The starting design was a nanobody (VHH) modelled against the excisionase of Legionella, sitting side-on so that its framework met the target alongside its CDR loops. All structures and binding effects described here were computed, and none was measured in an experiment.

Target sequence: MTKEQYFSREHPRYIPVPNWDIHYEWPSKSALRNLIFHKKTNGFDKVVVKVGKRVLINEAAFFEWVANQGKGV

Starting nanobody: EVQLVESGGGLVQPGGSLTLSCAASGSITSIAFMAWYRQAPGKKRELVAGIFSSGRAFYADSVKGRFTISRDNAKNSVYLQMNSLRAEDTAVYYCAVGENIDSPLDHWGQGTLVTVSS

Folding the sequences together gives this model.
């Protein structure tokens, strides 16, 4: 298991929700599913991509979304 | 309540090094995730590096091989070793924490300024 990972805005990686915990220990898969459930009101609609029945997380967009959560609130 | 205090910022020449520190204090049971963000003048705040309680770390591609994040779980502290600094690393650096694996980042420090200038 690799101790270090990198992410890039230039070459975004798309991670299926069931595989998120292979790459990151936070947030939990259940937390991600909750964020996706409310995506029309919490800004997560810019993070999620659906391809057929598969739900994918745009890794770079997720961390941009996280960075925006601490502003002014 | 949780308080975060950053330190270690300053003026450094290109190619130089700095170590940033952030200590969390207050009513804390555990900290699942700690991270460093930075904001350059006129730009959006961006994630630089994050580290989980397990010690597993991840980094923005822009700091690959130059920055190292670490944490001391007993002290609730996170550190950012910055090497080979460049002018584009100039920013206010903020630490942020999430208290558990289901929480968003809900605690932010006041920031420490890093200026890389010849």
């Amino acid at each position: 298991m690799t101790k270090e990972q990198y992410f890039s805005r230039e070459h975004p990686r798309y991670i299926p929700v069931p595989n998120w915990d292979i790459h990151y220990e936070w947030p939990s898969k259940s937390a991600l599913r909750n964020l996706i459930f409310h995506k029309k009101t919490n800004g997560f609609d810019k993070v999620v991509v659906k391809v057929g029945k598969r739900v994918l997380i745009n890794e770079a967009a997720f961390f941009e979304w996280v960075a925006n959560q601490g502003k002014g609130v | 309540e949780v308080q975060l205090v950053e330190s270690g910022g300053g003026l450094v020449q290109p190619g130089g090094s700095l170590t940033l520190s952030c200590a969390a204090s207050g009513s804390i049971t555990s900290i699942a995730f700690m991270a460093w963000y930075r904001q350059a003048p006129g730009k959006k705040r961006e994630l630089v590096a994050g580290i989980f309680s397990s010690g597993r770390a991840f980094y923005a591609d822009s700091v690959k091989g130059r920055f190292t994040i670490s944490r001391d779980n007993a002290k609730n502290s996170v550190y950012l070793q910055m090497n080979s600094l460049r002018a584009e690393d100039t920013a206010v650096y903020y630490c942020a924490v999430g208290e558990n694996i289901d929480s968003p980042l809900d605690h932010w420090g006041q920031g420490t300024l890093v200026t890389v200038s010849s």

Numbering runs sequentially along each chain, not by an antibody scheme, and residues belong to the binder unless labelled as the target's.

In CDR2, the backbones of A57 and Y59 paired with a target strand at Q5 and F7, and framework residue D61 continued the pairing. F52 lay against the target loop Y24, E25 and W26, while F33 of CDR1 and I101 of CDR3 also touched that tryptophan. Y37, L47 and L105 met the target helix carrying F63, V66 and A67, and E46 formed a salt bridge with target R9. Each candidate was made from, and compared with, the best design so far, called the parent.

## Candidate 1: position 52

F52→L was predicted to be harmless, ranking about level with the parent, which was kept. The phenylalanine in CDR2 had spanned target Y24, E25 and W26, whereas leucine reached only target E25. Giving up the aromatic neighbours cost little, which suggests that a smaller hydrophobic side chain was enough here.

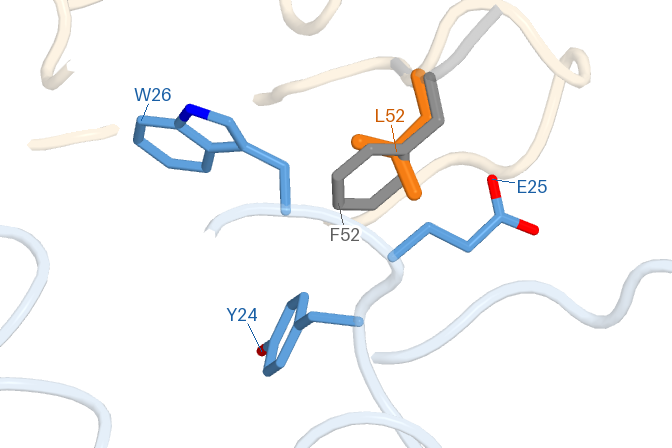
F52→L beside target Y24, E25 and W26, with the old side chain in gray, the new one in orange and target residues in blue. The close-ups each come from a single predicted structure, whose polar contacts are dashed; only those that persist from model to model count as bonds in the text.

## Candidate 2: positions 57 and 101

A57→T + I101→P was predicted to be helpful, and the pair was carried forward. In CDR2, threonine kept the backbone pairing with target Q5 and added hydrogen bonds to the backbone of target K3. In CDR3, proline gave up isoleucine's packing against target W26 and made a backbone hydrogen bond with target S28. L105 now touched the tryptophan, while R56 lost its bonds to the backbone of target I22 and H23.

Threonine suits extended strands and proline restricts a loop's motion, so either could have steadied the interface. Neither was tested alone.

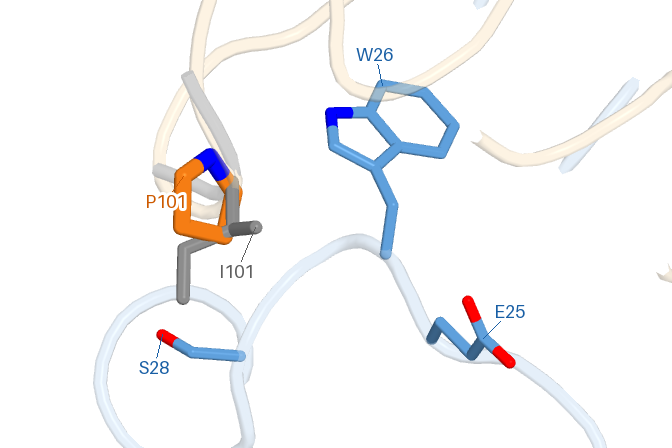
I101→P with target E25, W26 and S28.

## Candidate 3: position 58

The replacement F58→V was predicted to be helpful and gave the next parent. Beforehand, this CDR2 phenylalanine had rested on target Q5, H23 and Y24. Valine traded the histidine contact for one with target F7, and F33 gained a contact with target F63. A compact, β-branched residue may have fitted this paired stretch of backbone better than a large ring did.

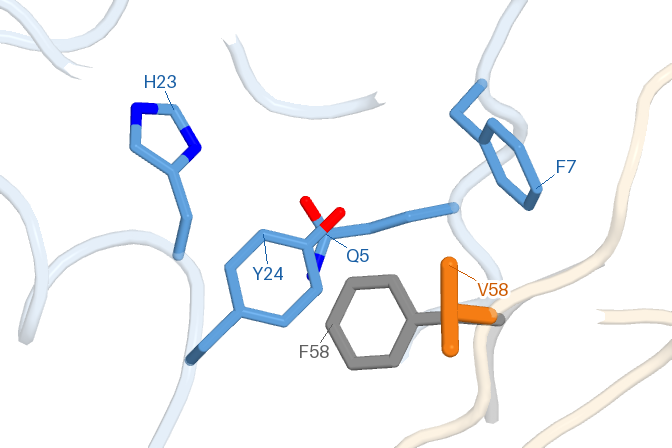
F58→V among target Q5, F7, H23 and Y24.

## Candidate 4: position 100

N100→S came out as harmless in the prediction, and the parent stayed. The CDR3 asparagine had only grazed target W26, and with serine the position made a backbone hydrogen bond to it. An added hydrogen bond need not bring a net gain, since both partners must give up bonds to water.

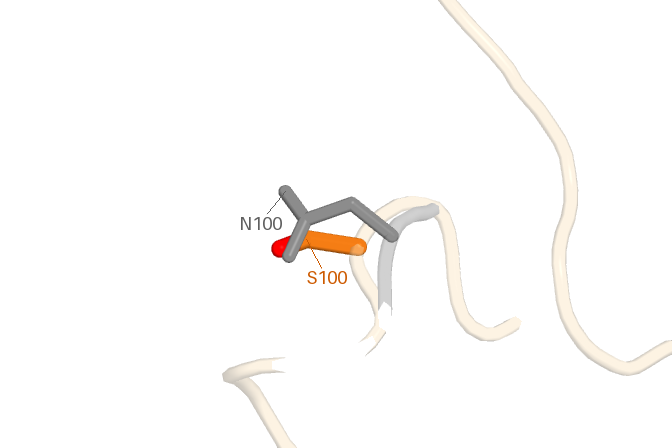
N100→S, with no target residue near enough to be drawn.

## Candidate 5: position 105

L105→R was predicted to be harmful and was dropped. The CDR3 leucine had nestled against target W26 and V66, with a backbone hydrogen bond to target Q69, but arginine found no lasting partner. P101 picked up packing against target W26, P27 and A31, yet both it and D102 lost hydrogen bonds to target S28. A charged group probably suited this hydrophobic patch poorly and disturbed the neighbouring loop.

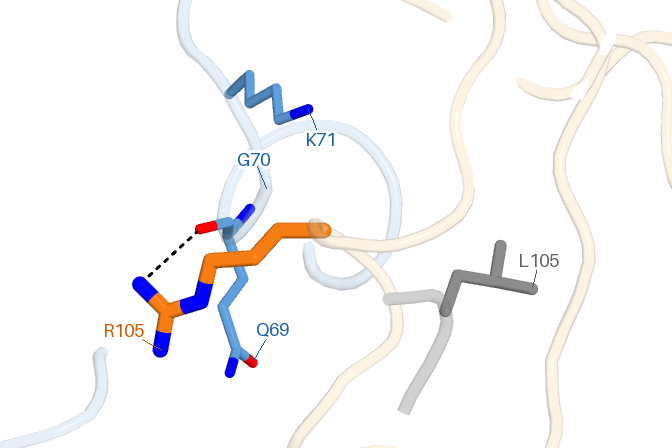
L105→R near target Q69, G70 and K71, with the old binder laid onto the new pose.

## Candidate 6: position 104

P104→L was predicted to be very helpful, and this candidate became the parent. Proline, in CDR3, had touched target Q69, whereas leucine reached the hydrophobic helix residues L35, W65 and V66 of the target. Around it, Y37 gained packing against target F63, L105 met target A67, and R45 made a backbone hydrogen bond to target N68, although F33 parted from target F63. Burying a longer nonpolar side chain likely drove the gain, perhaps also seating the framework more closely against the target.

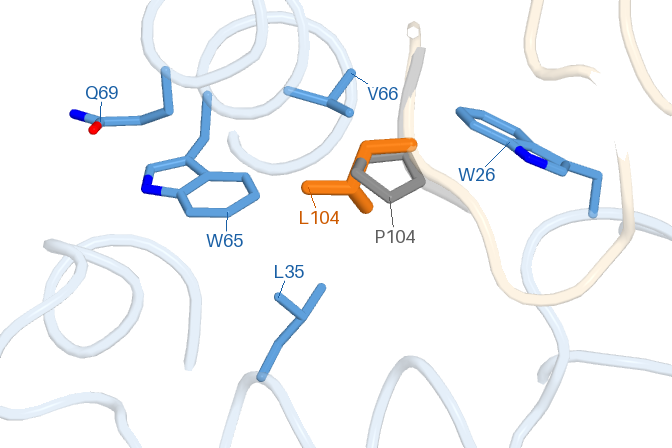
P104→L with target W26, L35, W65, V66 and Q69.

## Candidate 7: positions 98 and 102

Together, G98→E + D102→G were predicted to be very harmful. In the parent's CDR3, G98 had brushed target W26 and D102 had hydrogen-bonded to target S28. The candidate could not be placed reliably on the target, so there were no new contacts to read. Glutamate may have crowded a tight spot, or the new glycine may have loosened the loop, but the effects could not be separated.

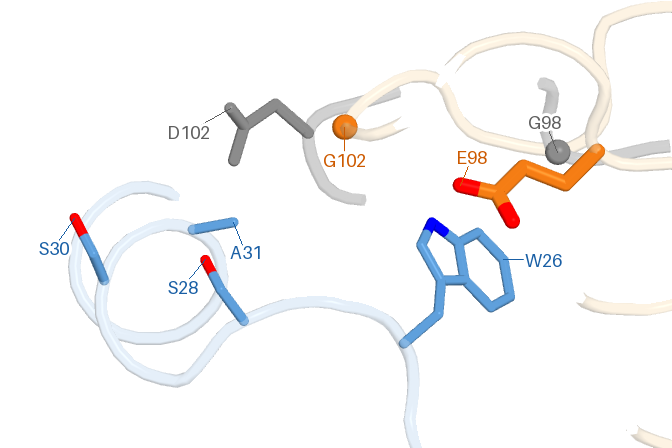
G98→E + D102→G with target W26, S28, S30 and A31.

## Candidate 8: positions 52 and 58

The prediction for F52→E + V58→I was harmless, leaving the parent in place. Glutamate lost the ring's packing against target W26 but still lay along target Y24 and E25, and it hydrogen-bonded to the backbone of target E25 and W26. Isoleucine kept valine's contacts and added target Y6. S53 also gained a bond to target E25, and F33 touched target F63. These gains may have been offset by placing the new negative charge close to that of target E25.

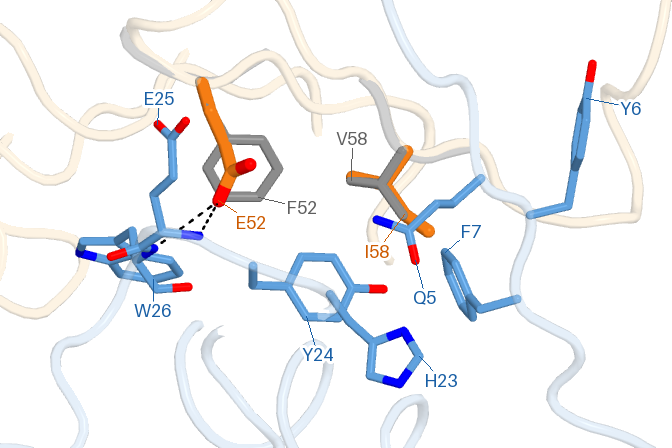
F52→E + V58→I with target Q5, Y6, F7 and H23 through W26.

## Candidate 9: positions 52 and 58

F52→Y + V58→P was predicted to be strongly harmful. Tyrosine preserved phenylalanine's contacts and added a hydrogen bond to the backbone of target W26. Proline kept target F7 and Y24, lost target Q5 and, like F33, gained target F63. These contacts did not explain so large a drop. Proline may have strained the segment paired with the target strand, though the extra bulk of tyrosine could also have contributed.

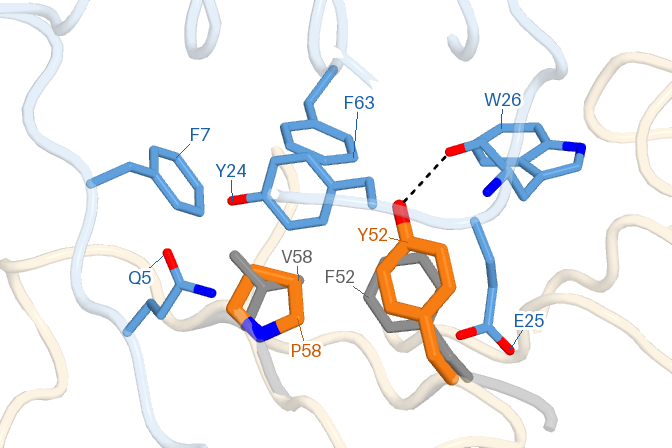
F52→Y + V58→P with target Q5, F7, Y24, E25, W26 and F63.

## Candidate 10: position 54

A harmful effect was predicted for S54→E. The small CDR2 serine had hydrogen-bonded to target E25 through both backbone and side chain, while glutamate merely leaned against it. Exchanging a hydroxyl donor for a carboxylate beside an acidic residue plausibly accounted for the loss.

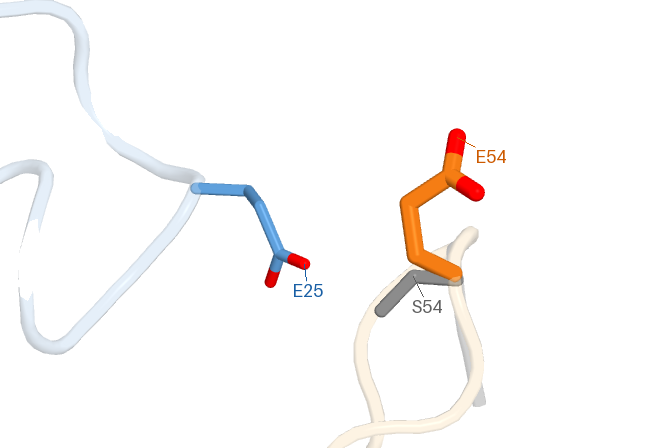
S54→E beside target E25.

## Candidate 11: position 100

N100→Y was predicted to be harmless and was not adopted. As with serine, a glancing contact with target W26 became a backbone hydrogen bond. F33 gained target F63 and K44 gained target E64, while L105 lost target A67. With small and large replacements faring alike, this side chain seemed to matter little to the interface.

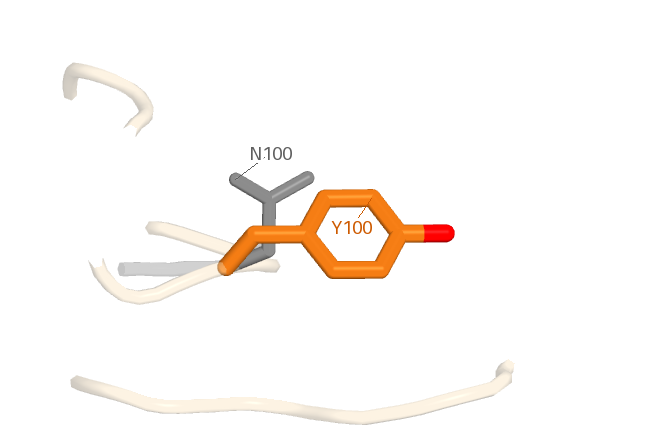
N100→Y, with no target residue close enough to appear.

## Candidate 12: positions 32 and 105

The pair A32→Y + L105→E was predicted to be very harmful. A32 in CDR1 had sat against target W26, and L105 had covered target W26, V66 and A67. No dependable arrangement of the new complex emerged. Burying a charge at 105 would be costly, in keeping with the arginine result, but the much larger residue at 32 could equally have been responsible.

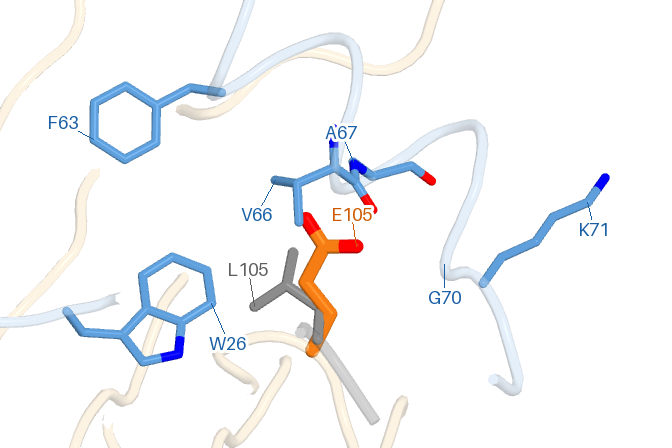
L105→E with target W26, F63, V66, A67, G70 and K71, the variant laid onto the parent's pose.

## Candidate 13: position 33

F33→L was predicted to be strongly harmful. Leucine in CDR1 still touched target W26, as phenylalanine had, and L104 now touched it too. The losses lay farther away: Y37 parted from target F63, and both V58 and D61 stopped packing against target F7. The broad aromatic ring may have helped set how the whole binder sat, a role that leucine could not fill merely by reaching the same partner.

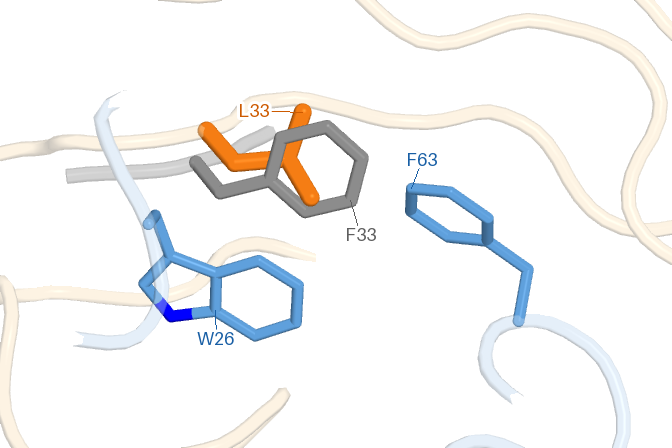
F33→L with target W26 and F63.

## Candidate 14: positions 54 and 104

For S54→D + L104→V, the predicted effect was very harmful. Aspartate kept the backbone bond to target E25 but replaced serine's side-chain bond with a close approach of like charges, although S53 gained bonds to that glutamate. Valine held target W65 and V66 but fell short of target L35. The contacts of Y37, R45 and L105 that had arrived with L104 also disappeared. Repulsion and shorter reach were both plausible causes, and neither was isolated.

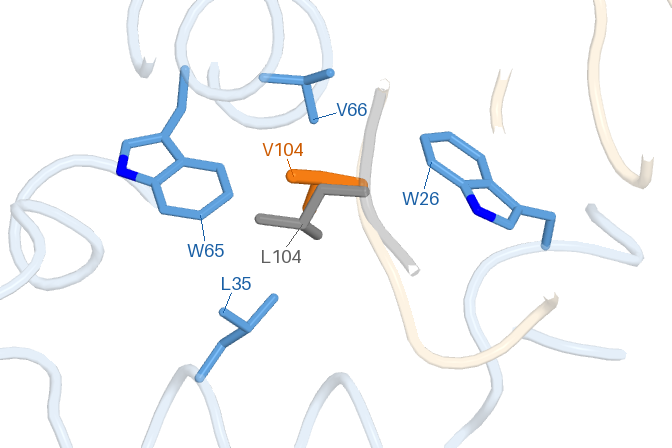
L104→V with target W26, L35, W65 and V66.

## Candidate 15: position 32

On its own, A32→Y was predicted to be very harmful. Alanine had fitted against target W26, but tyrosine made no stable contact with the target. D61 lost its packing against target F7 and its bond to target S8, and L105 lost target A67. New contacts from F33 to target F63 and from N100 to target W26 did not compensate. The site probably lacked room for a ring, and the result meant that candidate 12 could not be blamed on L105→E alone.

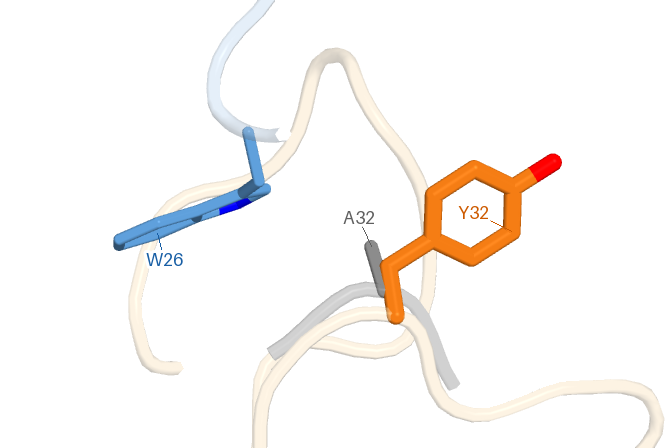
A32→Y beside target W26.

## Candidate 16: position 52

F52→W was predicted to be severely harmful. Tryptophan retained target Y24, E25 and W26, reached target F63 and bonded to the backbone of target W26, while F33 and R56 also gained packing. However, T57 lost its backbone pairing with target K3, V58 left target Y24, and D61 no longer packed against target F7. The bigger ring seemed to win local contacts at the expense of the fit along the strand.

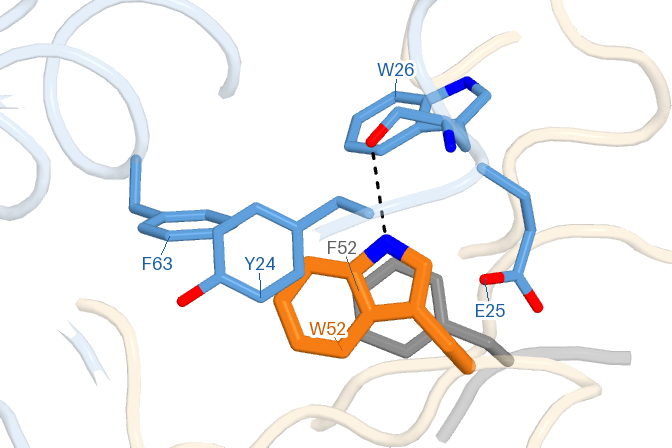
F52→W with target Y24, E25, W26 and F63.

## Candidate 17: positions 52 and 58

The combination F52→N + V58→I was predicted to be very harmful. Asparagine touched only target E25, and isoleucine left target Q5 and F7 to lie against target Y24 and F63. The binder shifted, breaking the E46 salt bridge to target R9, the L47 contact with target F7 and the T57 pairing with target K3.

Candidate 8 had carried the same isoleucine without penalty, so the difference lay in asparagine versus glutamate at 52. Asparagine may have offered neither leucine's nonpolar surface nor glutamate's reach to the target backbone.

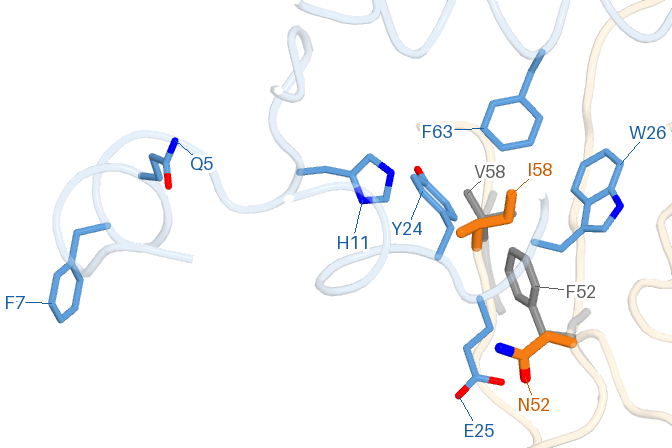
F52→N + V58→I with target Q5, F7, H11, Y24, E25, W26 and F63.

## The best design and what the target favored

Candidate 6 ranked highest overall. It carried A57→T + F58→V + I101→P + P104→L and was predicted to be far better than the start, with a confidently modelled interface.

Final sequence: EVQLVESGGGLVQPGGSLTLSCAASGSITSIAFMAWYRQAPGKKRELVAGIFSSGRTVYADSVKGRFTISRDNAKNSVYLQMNSLRAEDTAVYYCAVGENPDSLLDHWGQGTLVTVSS

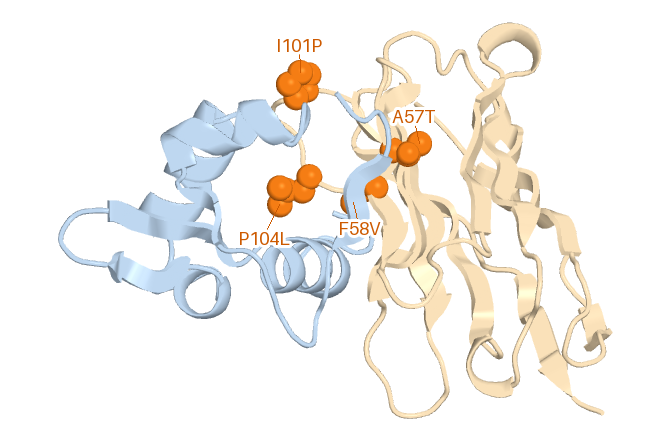
The whole final complex, with the target in pale blue, the binder in pale orange and the side chains that differ from the start as orange spheres.

The predictions favored hydrophobic CDR3 side chains with enough reach: leucine at 104 against target L35, W65 and V66, and leucine at 105 against target W26, V66 and A67. Around target W26 they preferred a small residue at 32 and an aromatic ring at 33. P101 and D102 held target S28 by hydrogen bonds, while position 100 accepted both small and large side chains.

Along the target strand, they favored intact backbone pairing from T57, Y59 and D61, with a β-branched residue at 58, although T57 and P101 were supported only as a pair. Beside target E25, serine was preferred at 54. Position 52 accepted phenylalanine or leucine, and glutamate in the company of I58. Framework residues Y37, E46 and L47 supported the interface but were never varied.

The replacements to avoid, by these predictions, were tyrosine at 32, leucine at 33, tryptophan at 52, glutamate at 54 and arginine at 105, along with asparagine at 52 when paired with I58. Proline at 58, a shorter side chain at 104 and the changes at 98 and 102 were suspect, but only from combined replacements. Overall, the favored binder covered the target's hydrophobic helix surface while keeping the strand paired, and extra contacts elsewhere did not make up for disturbing either.